The starting design is a nanobody that sits against an immunity protein 35 domain-containing protein from Runella. Its CDR3 lies across the target's loops and helices, while CDR1, CDR2 and the framework hold an adjoining patch. All structures and outcomes described here are computed, and none comes from an experiment.

Target sequence: MLIAVCQTYCVGQKKQQKLSKNKMVDYYQARTIALEKMATFSPAIDVVLWEEQTITKPYGWIFMFTTEKYIETRNPNDTRPGTPAIIVEYQTGLATETPSSVPLETFLKEFEKKFQPKY

Starting nanobody: QVQLQESGGGLVQPGGSLRLSCAASGFTLSSYEMSWVRQAPGEGREWVSSISARSGKTYYADSVKGRFTIARDNVKNTLYLLMDSLKSDDTAVYYCARPGFENGPVQYYYWGQGTQVTVSS

A model of the two together, with the target as the first chain:
């Protein structure tokens, strides 16, 4: 039930996700995983990791990407449409790209259910 | 829950000054990038200014650079826009917003209700 929202972003690209090795990762390992995941999308793109916008969660990190120009200017016209965030789980190193078809908040409500205690 | 409430707008003569305030609740203001956005009658929303999370680096649209100052008070959890040398073109409803950055274009998921600034002789 966790996977349905990846479909829109993955259309037209090879699936590059595979089962993780269940290896715990620290922040720097997770950051490297996110960078590698972003590098598999499209030909060379003009986005970079925007470290100040990284969201820390109990289960891992959400890494944000944008253009160097937007980081410098904060002018909304300097963004690049279709840039996903990359979620990396600390316990497994599993990387998930966020879909462009729903708001991040909406996607996270479903994605995060697997981390909630059972009550 | 995230809430933003703007205040401090009003009627002012050209060349005058105003200070807008935005009280934030439900989150720590300095942990997020924050923006001021304005909307003039009959027009789309226009980005005015931003202040970065934590470091507090400031950014301005060319139309307000040198006249407006964005600032924040972390003790009061309040964002400010200090507006000087006001022109009739600055007439708009001003919104405090917390932007989101996924999916490319800047999206403003959290907005206040806005405060009216009117510059007229």
């Amino acid at each position: 039930m966790l996977i349905a929202v990846c479909q829109t972003y993955c259309v037209g690209q090879k699936k590059q996700q595979k089962l993780s090795k269940n290896k715990m990762v620290d922040y720097y390992q997770a950051r490297t995983i996110a960078l590698e995941k972003m590098a598999t999308f499209s030909p060379a793109i003009d986005v970079v990791l925007w470290e100040e916008q990284t969201i820390t969660k109990p289960y891992g990190w959400i890494f944000m990407f944008t253009t160097e120009k937007y980081i410098e200017t904060r002018n909304p016209n300097d963004t690049r449409p279709g840039t996903p965030a990359i979620i990396v789980e600390y316990q497994t190193g599993l990387a998930t790209e966020t879909p462009s078809s729903v708001p991040l908040e909406t996607f996270l409500k479903e994605f995060e259910k697997k981390f909630q205690p059972k009550y | 829950q995230v809430q933003l409430q703007e205040s401090g707008g009003g009627l002012v003569q050209p060349g005058g000054s105003l200070r807008l305030s935005c009280a934030a609740s439900g989150f720590t203001l300095s942990s997020y990038e924050m923006s001021w956005v304005r909307q003039a009658p009959g027009e789309g929303r226009e980005w005015v200014s931003s202040i970065s999370a934590r470091s507090g680096k400031t950014y301005y649209a060319d139309s307000v650079k040198g006249r407006f100052t964005i600032a924040r008070d972390n003790v009061k959890n309040t964002l400010y826009l200090l507006m000087d040398s006001l022109k009739s073109d600055d007439t708009a409803v001003y919104y405090c917003a917390r932007p989101g950055f996924e999916n490319g274009p800047v999206q403003y998921y959290y907005w206040g209700q806005g405060t009216q600034v009117t510059v007229s002789s």

The binder's Glu33 forms a salt bridge with target Arg74, and binder Trp47 and Tyr59 rest against that same arginine. In CDR3, Phe101 meets target Trp50, Gln53 and Tyr70, while binder Glu102 and Asn103 hydrogen-bond to the target's backbone. Binder Pro105, Val106 and Tyr109 lie against target Pro81, Pro76 and Pro103, respectively. Each step modifies the best design so far, called the template.

What happens with glutamate in place of Tyr59 in CDR2 and histidine in place of Asn103 in CDR3? The variant is predicted to bind more weakly and is set aside. The tyrosine hydrogen-bonds to target Arg74, and the asparagine pairs backbones with target Thr83. The variant has no reliable pose, so the fate of these contacts is unknown.

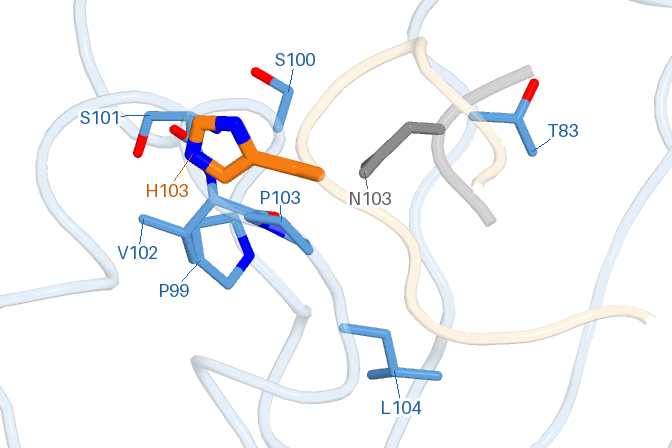
Histidine (orange) in place of Asn103 (gray), overlaid on the template's pose, with target residues including Thr83 and Ser100 in blue. Each close-up shows one of several predicted models, with close polar atoms joined by dashes; the text goes by what most predictions agree on, which may be fewer bonds.

How does the template fare with asparagine in place of Glu33 in CDR1 and leucine in place of Phe101 in CDR3? The calculation disfavors the pair. No trustworthy pose emerges, but removing the charge facing target Arg74 or the ring against target Trp50 could be responsible.

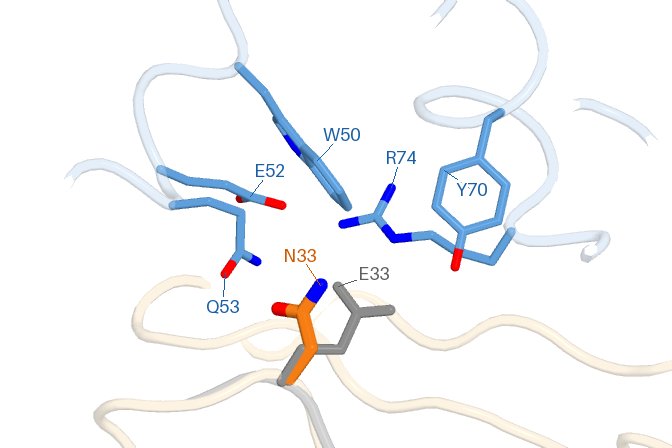
Asparagine in place of Glu33, overlaid on the template's pose near target Glu52 and Arg74.

What about leucine in place of Gly104 and glutamate in place of Tyr108, both in CDR3? The result is about level by the score, so the template stays. The original residues only graze the target. Leucine pairs backbones with target Gly82 and touches target Val102 and Pro103, while glutamate finds no lasting partner. The pose shifts and binder Phe101 leaves target Trp50, so gains and losses may cancel.

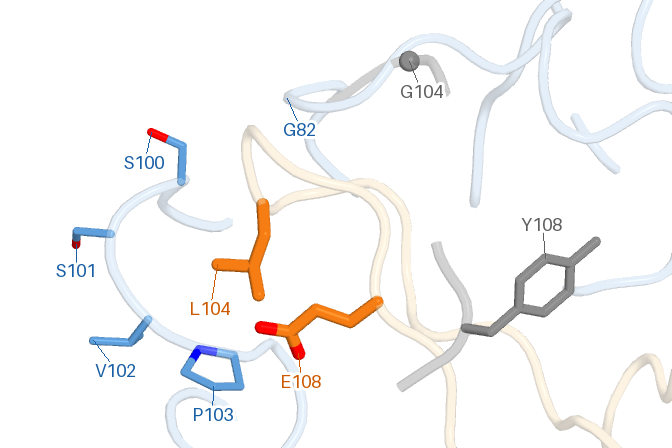
Leucine in place of Gly104 and glutamate in place of Tyr108, with target Gly82, Val102 and Pro103 and the old binder overlaid on the new pose.

What follows from histidine in place of Tyr59 and leucine in place of Val106 in CDR3? This variant is inferior by the score. In the template, the tyrosine covers target Glu72 through Arg74, and the valine fits against target Tyr70 and Pro76. A smaller ring or longer branch may fit poorly, though the new pose is too uncertain to tell.

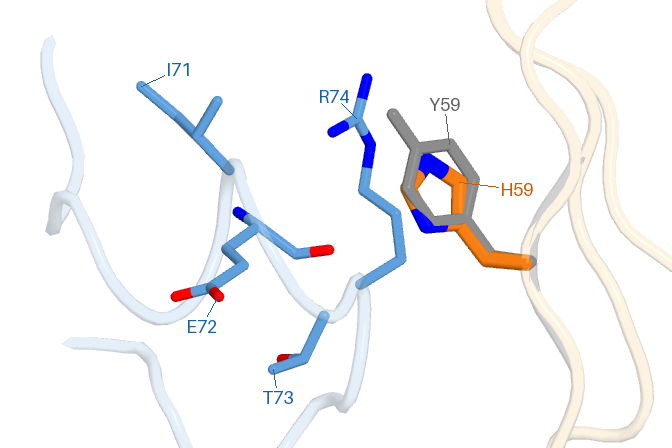
Histidine in place of Tyr59, overlaid on the template's pose beside target Glu72, Thr73 and Arg74.

What do lysine in place of Arg54 in CDR2 and glycine in place of Asn103 do? They are predicted to destabilize the complex. The arginine bonds to the backbone of target Glu52, and the asparagine leans on target Ser100. Glycine may loosen CDR3, but there is no dependable pose to confirm this.

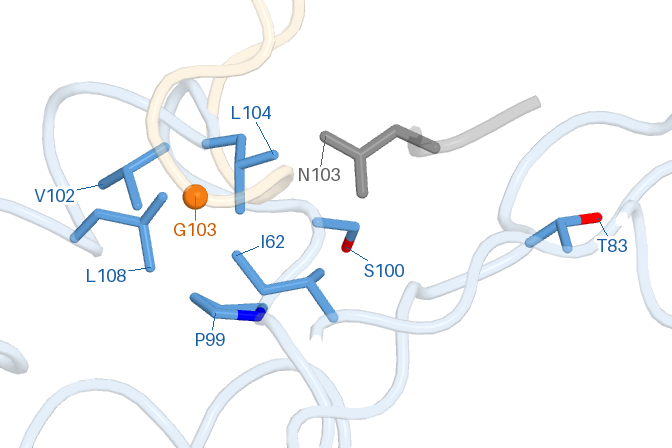
Glycine in place of Asn103, overlaid on the template's pose near target Thr83 and Ser100.

How do phenylalanine in place of Tyr59 and alanine in place of Tyr109 in CDR3 compare? Predicted binding is essentially unchanged, and neither is kept. Lacking the hydroxyl, phenylalanine loses the hydrogen bond to target Arg74 but still lies against it. Alanine gives up target Pro103. Neither lost contact seems essential here.

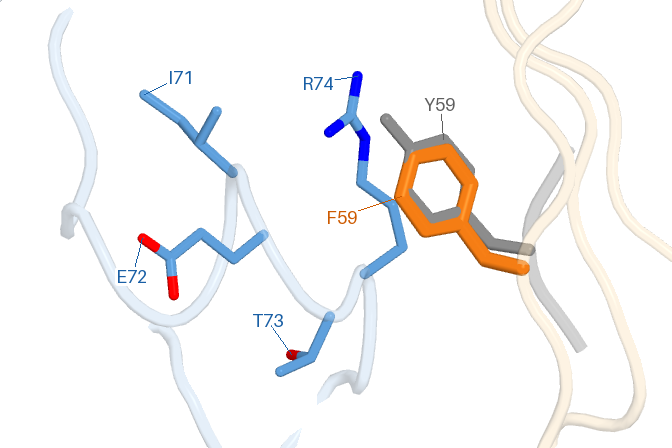
Phenylalanine in place of Tyr59, beside target Thr73 and Arg74.

What comes of tyrosine in place of Ala53 in CDR2 and proline in place of Phe101? The modelled interface deteriorates, with no clear placement for the binder. Tyrosine adds bulk where alanine just brushes target Glu52, while proline removes the ring facing target Trp50 and restricts the backbone. Either could be costly.

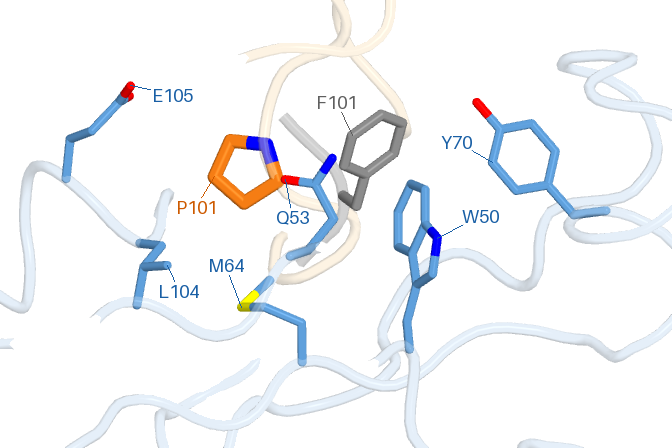
Proline in place of Phe101, near target Trp50, Met64 and Tyr70.

What if CDR3 carries leucine in place of Pro99 and isoleucine in place of Gln107? The pair is disfavored by the calculation. Neither original residue holds the target steadily and the variant's pose is uncertain, so contacts do not explain the result.

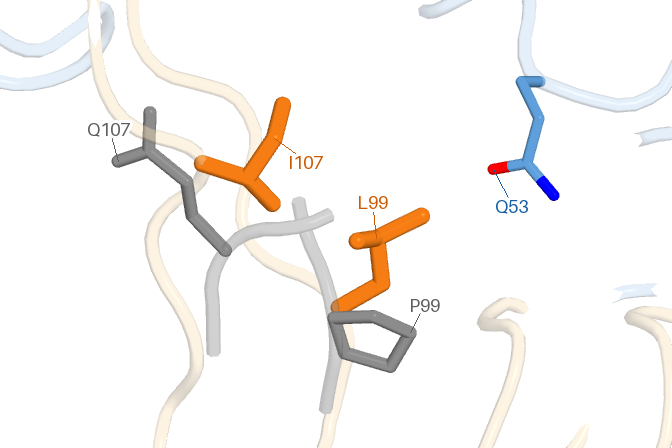
Leucine in place of Pro99 and isoleucine in place of Gln107, overlaid on the template's pose with target Gln53.

And with valine in place of Phe101 and phenylalanine in place of Asn103? Weaker binding is predicted, so the starting design remains the template. Valine may be too short for target Trp50 and Tyr70, or phenylalanine too bulky beside target Thr83 and Ser100. Without a credible pose, both ideas are conjecture.

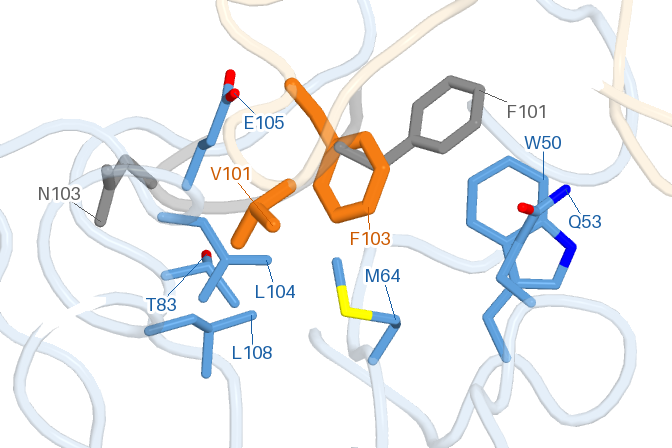
Valine in place of Phe101 and phenylalanine in place of Asn103, overlaid on the template's pose near target Trp50 and Thr83.

Where does histidine in place of Tyr59 lead when joined by histidine in place of Tyr110 in CDR3? The variant is inferior by the score and cannot be placed reliably. Binder Tyr110 only skims target Glu105, so suspicion falls on the packing of binder Tyr59 against target Arg74, although neither substitution is tested alone.

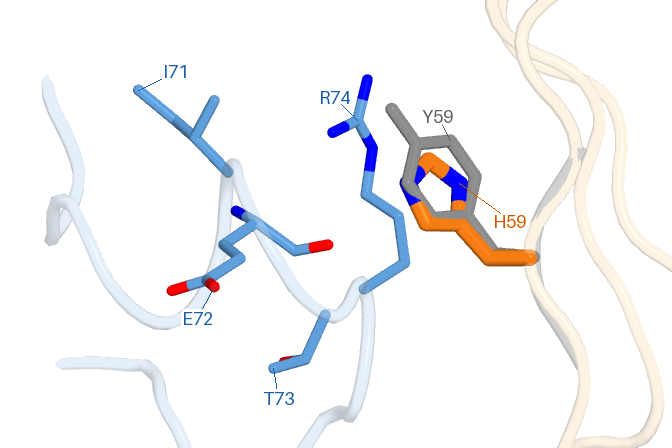
Histidine in place of Tyr59, overlaid on the template's pose along target Ile71 through Arg74.

What is the effect of glutamine in place of Glu102 and methionine in place of Pro105, both in CDR3? The design is predicted to bind far more tightly and becomes the template. Glutamine keeps the hydrogen bond to the backbone of target Leu104, and methionine keeps the contact with target Pro81. Elsewhere, binder Phe101 gains target Met64, and binder Tyr59 loses its hydrogen bond. Such modest changes hardly explain the gain, though removing a charge or freeing the backbone may help the loop settle.

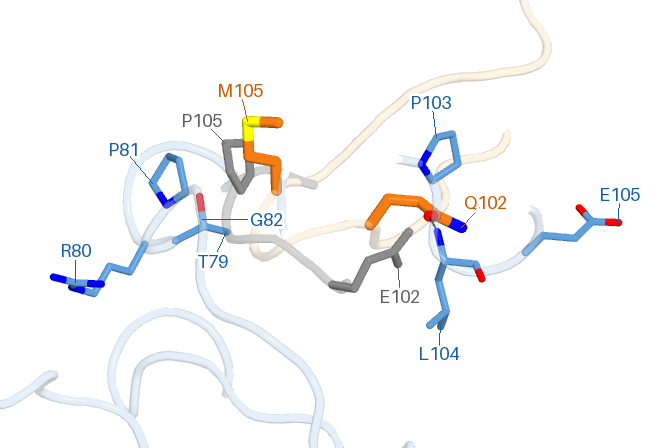
Glutamine in place of Glu102 and methionine in place of Pro105, with target Pro81 and Leu104.

How does this template respond to glutamate in place of Tyr59 and tyrosine in place of Phe101? The modelled interface deteriorates sharply, and the pair is dropped. Glutamate trades broad packing for a salt bridge with target Arg74. The pose shifts, and the new tyrosine leaves target Trp50 and Tyr70, bonding to the backbones of target Phe65, Pro84 and Leu104. Binder Trp47 loses target Asn75 and Pro76. The new polar contacts apparently cannot repay the lost packing.

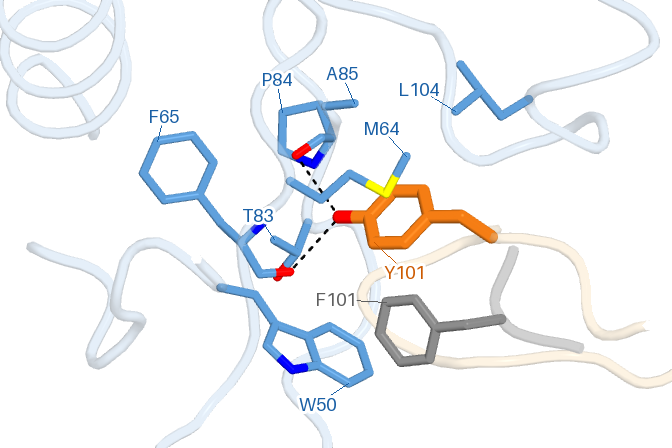
Tyrosine in place of Phe101, among target Met64, Phe65, Pro84 and Leu104.

What about threonine in place of Ser55 in CDR2, together with tyrosine in place of Phe101? The calculation favors this pair, and both are carried forward. Neither serine nor threonine steadily touches the target. The tyrosine preserves ring packing with target Trp50, Met64 and Tyr70, adds a hydrogen bond to that Tyr70 and pairs backbones with target Leu104. This suggests that the preceding setback owes more to the glutamate at binder position 59.

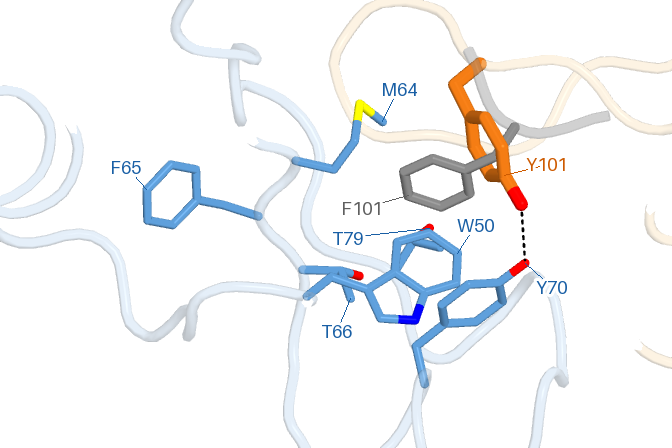
Tyrosine in place of Phe101, among target Trp50, Met64 and Tyr70.

What happens with proline in place of Gly104 and arginine in place of Tyr109? They are predicted to destabilize the complex severely, and no convincing pose remains. In the template, the glycine pairs backbones with target Thr83 and the tyrosine rests on target Pro103. Proline is rigid and has no amide hydrogen, so it could well disrupt that pairing.

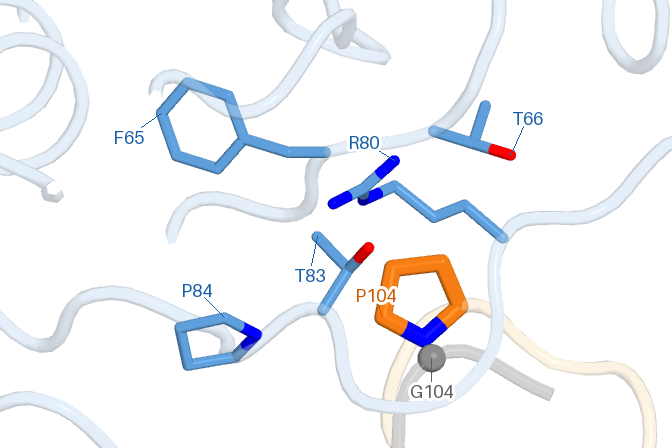
Proline in place of Gly104, near target Arg80 and Thr83.

How do arginine in place of Pro99 and isoleucine in place of Gln107 fare? The modelled interface improves, and both join the template. Where the old residues make no lasting contact, arginine hydrogen-bonds to target Gln53 and Tyr70, despite the nearby positive charge of target Arg74, and isoleucine meets target Pro103. Binder Arg98 also gains a salt bridge with target Glu105. The same isoleucine was disfavored alongside leucine, which points toward the arginine, although the template has changed since then.

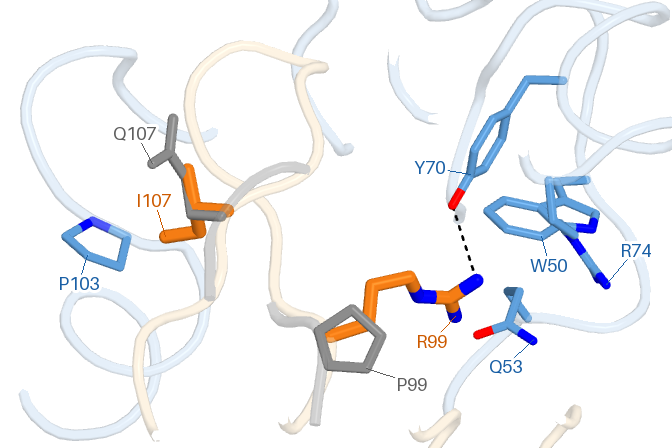
Arginine in place of Pro99 and isoleucine in place of Gln107, with target Gln53, Tyr70 and Pro103.

What follows from glycine in place of Arg54 and glutamate in place of Tyr110? The variant is superior by the score and becomes the template. Neither position grips the target before or after, and binder Tyr59 loses a hydrogen bond it had regained with target Arg74. The contacts leave this gain unexplained.

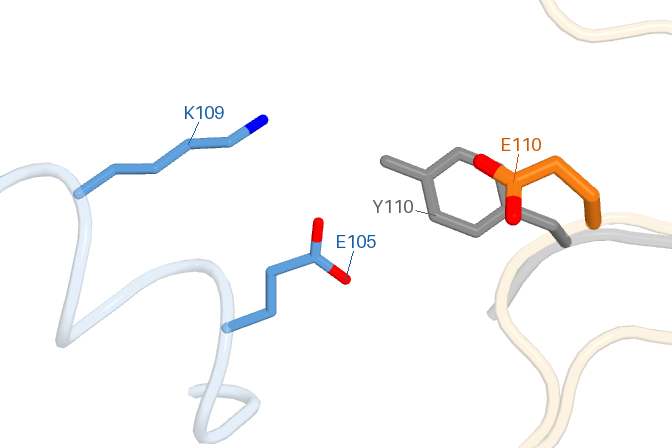
Glutamate in place of Tyr110, with target Glu105 and Lys109.

What do serine in place of Glu33 and leucine in place of Met105 bring? The binder is predicted to bind much more weakly, so neither is retained. Leucine keeps target Pro81 and adds target Thr79 and Arg80, but the short, neutral serine gives up the salt bridge to target Arg74. Binder Arg98 also loses its bridge, making lost charge pairing a plausible cause.

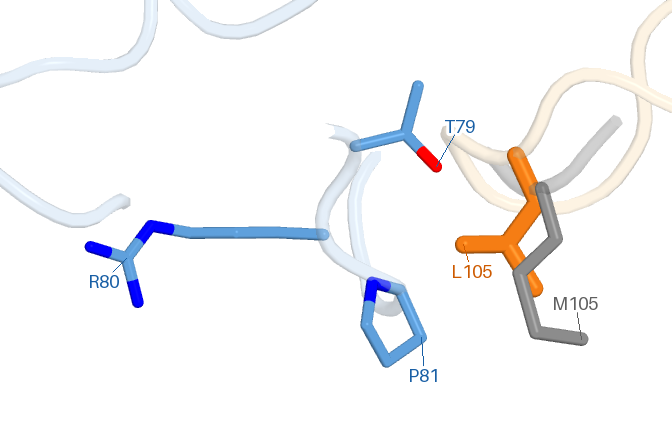
Leucine in place of Met105, beside target Thr79, Arg80 and Pro81.

What if CDR3 has asparagine in place of Arg98 and threonine in place of Gly104? The calculation strongly disfavors the pair. Asparagine abandons the salt bridge with target Glu105. Threonine touches target Thr83 and bonds to the backbone of target Arg80, but glycine's backbone pairing is gone. Binder Tyr101 and Gln102 lose contacts too, suggesting a disturbance along the loop.

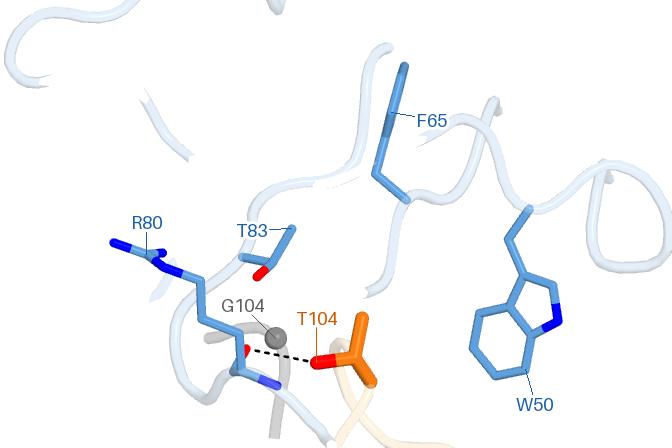
Threonine in place of Gly104, near target Arg80 and Thr83.

How does the template take leucine in place of Arg99 and glycine in place of Ile107? The variant is far inferior by the score and is discarded. Its pose is uncertain, but leucine's side chain cannot reproduce arginine's hydrogen bonds to target Tyr70 and the backbone of target Arg74, and glycine has no side chain to cover target Pro103.

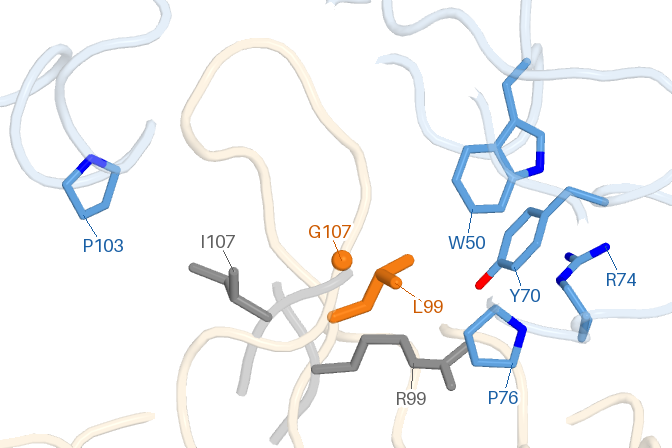
Leucine in place of Arg99 and glycine in place of Ile107, overlaid on the template's pose near target Tyr70, Arg74 and Pro103.

The best design overall therefore carries Gly54, Thr55, Arg99, Tyr101, Gln102, Met105, Ile107 and Glu110. It is predicted to bind far more tightly than the starting design, and its interface is modelled with confidence.

Final nanobody: QVQLQESGGGLVQPGGSLRLSCAASGFTLSSYEMSWVRQAPGEGREWVSSISAGTGKTYYADSVKGRFTIARDNVKNTLYLLMDSLKSDDTAVYYCARRGYQNGMVIYYEWGQGTQVTVSS

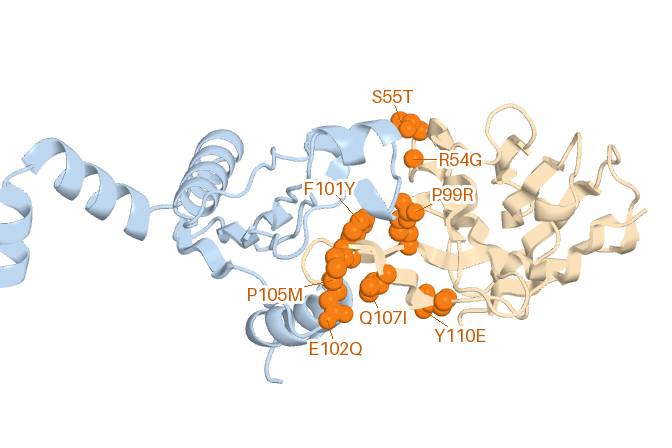
The whole final complex, with the target pale blue, the binder pale orange and the side chains that differ from the start as orange spheres.

The predictions favor a binder that surrounds target Arg74 with an acid at binder position 33 and aromatic rings at 47 and 59, where phenylalanine appears able to stand in for tyrosine. In CDR3, they favor arginine at 98 to pair with target Glu105, a long hydrogen-bond donor at 99 to reach target Tyr70, and an aromatic ring at 101 against target Trp50, Met64 and Tyr70. Neutral amides at binder positions 102 and 103, followed by glycine at 104, suit the target's exposed backbone. Hydrophobic side chains at binder positions 105, 106 and 107 cover target Pro81, Pro76 and Pro103.

Because the substitutions come in pairs, these individual preferences are inferences. With that caution, the predictions argue against binders that lose either salt bridge, put histidine or glutamate at 59, remove the ring at 101, place leucine at 99, replace the asparagine at 103, or constrain 104 with proline or threonine.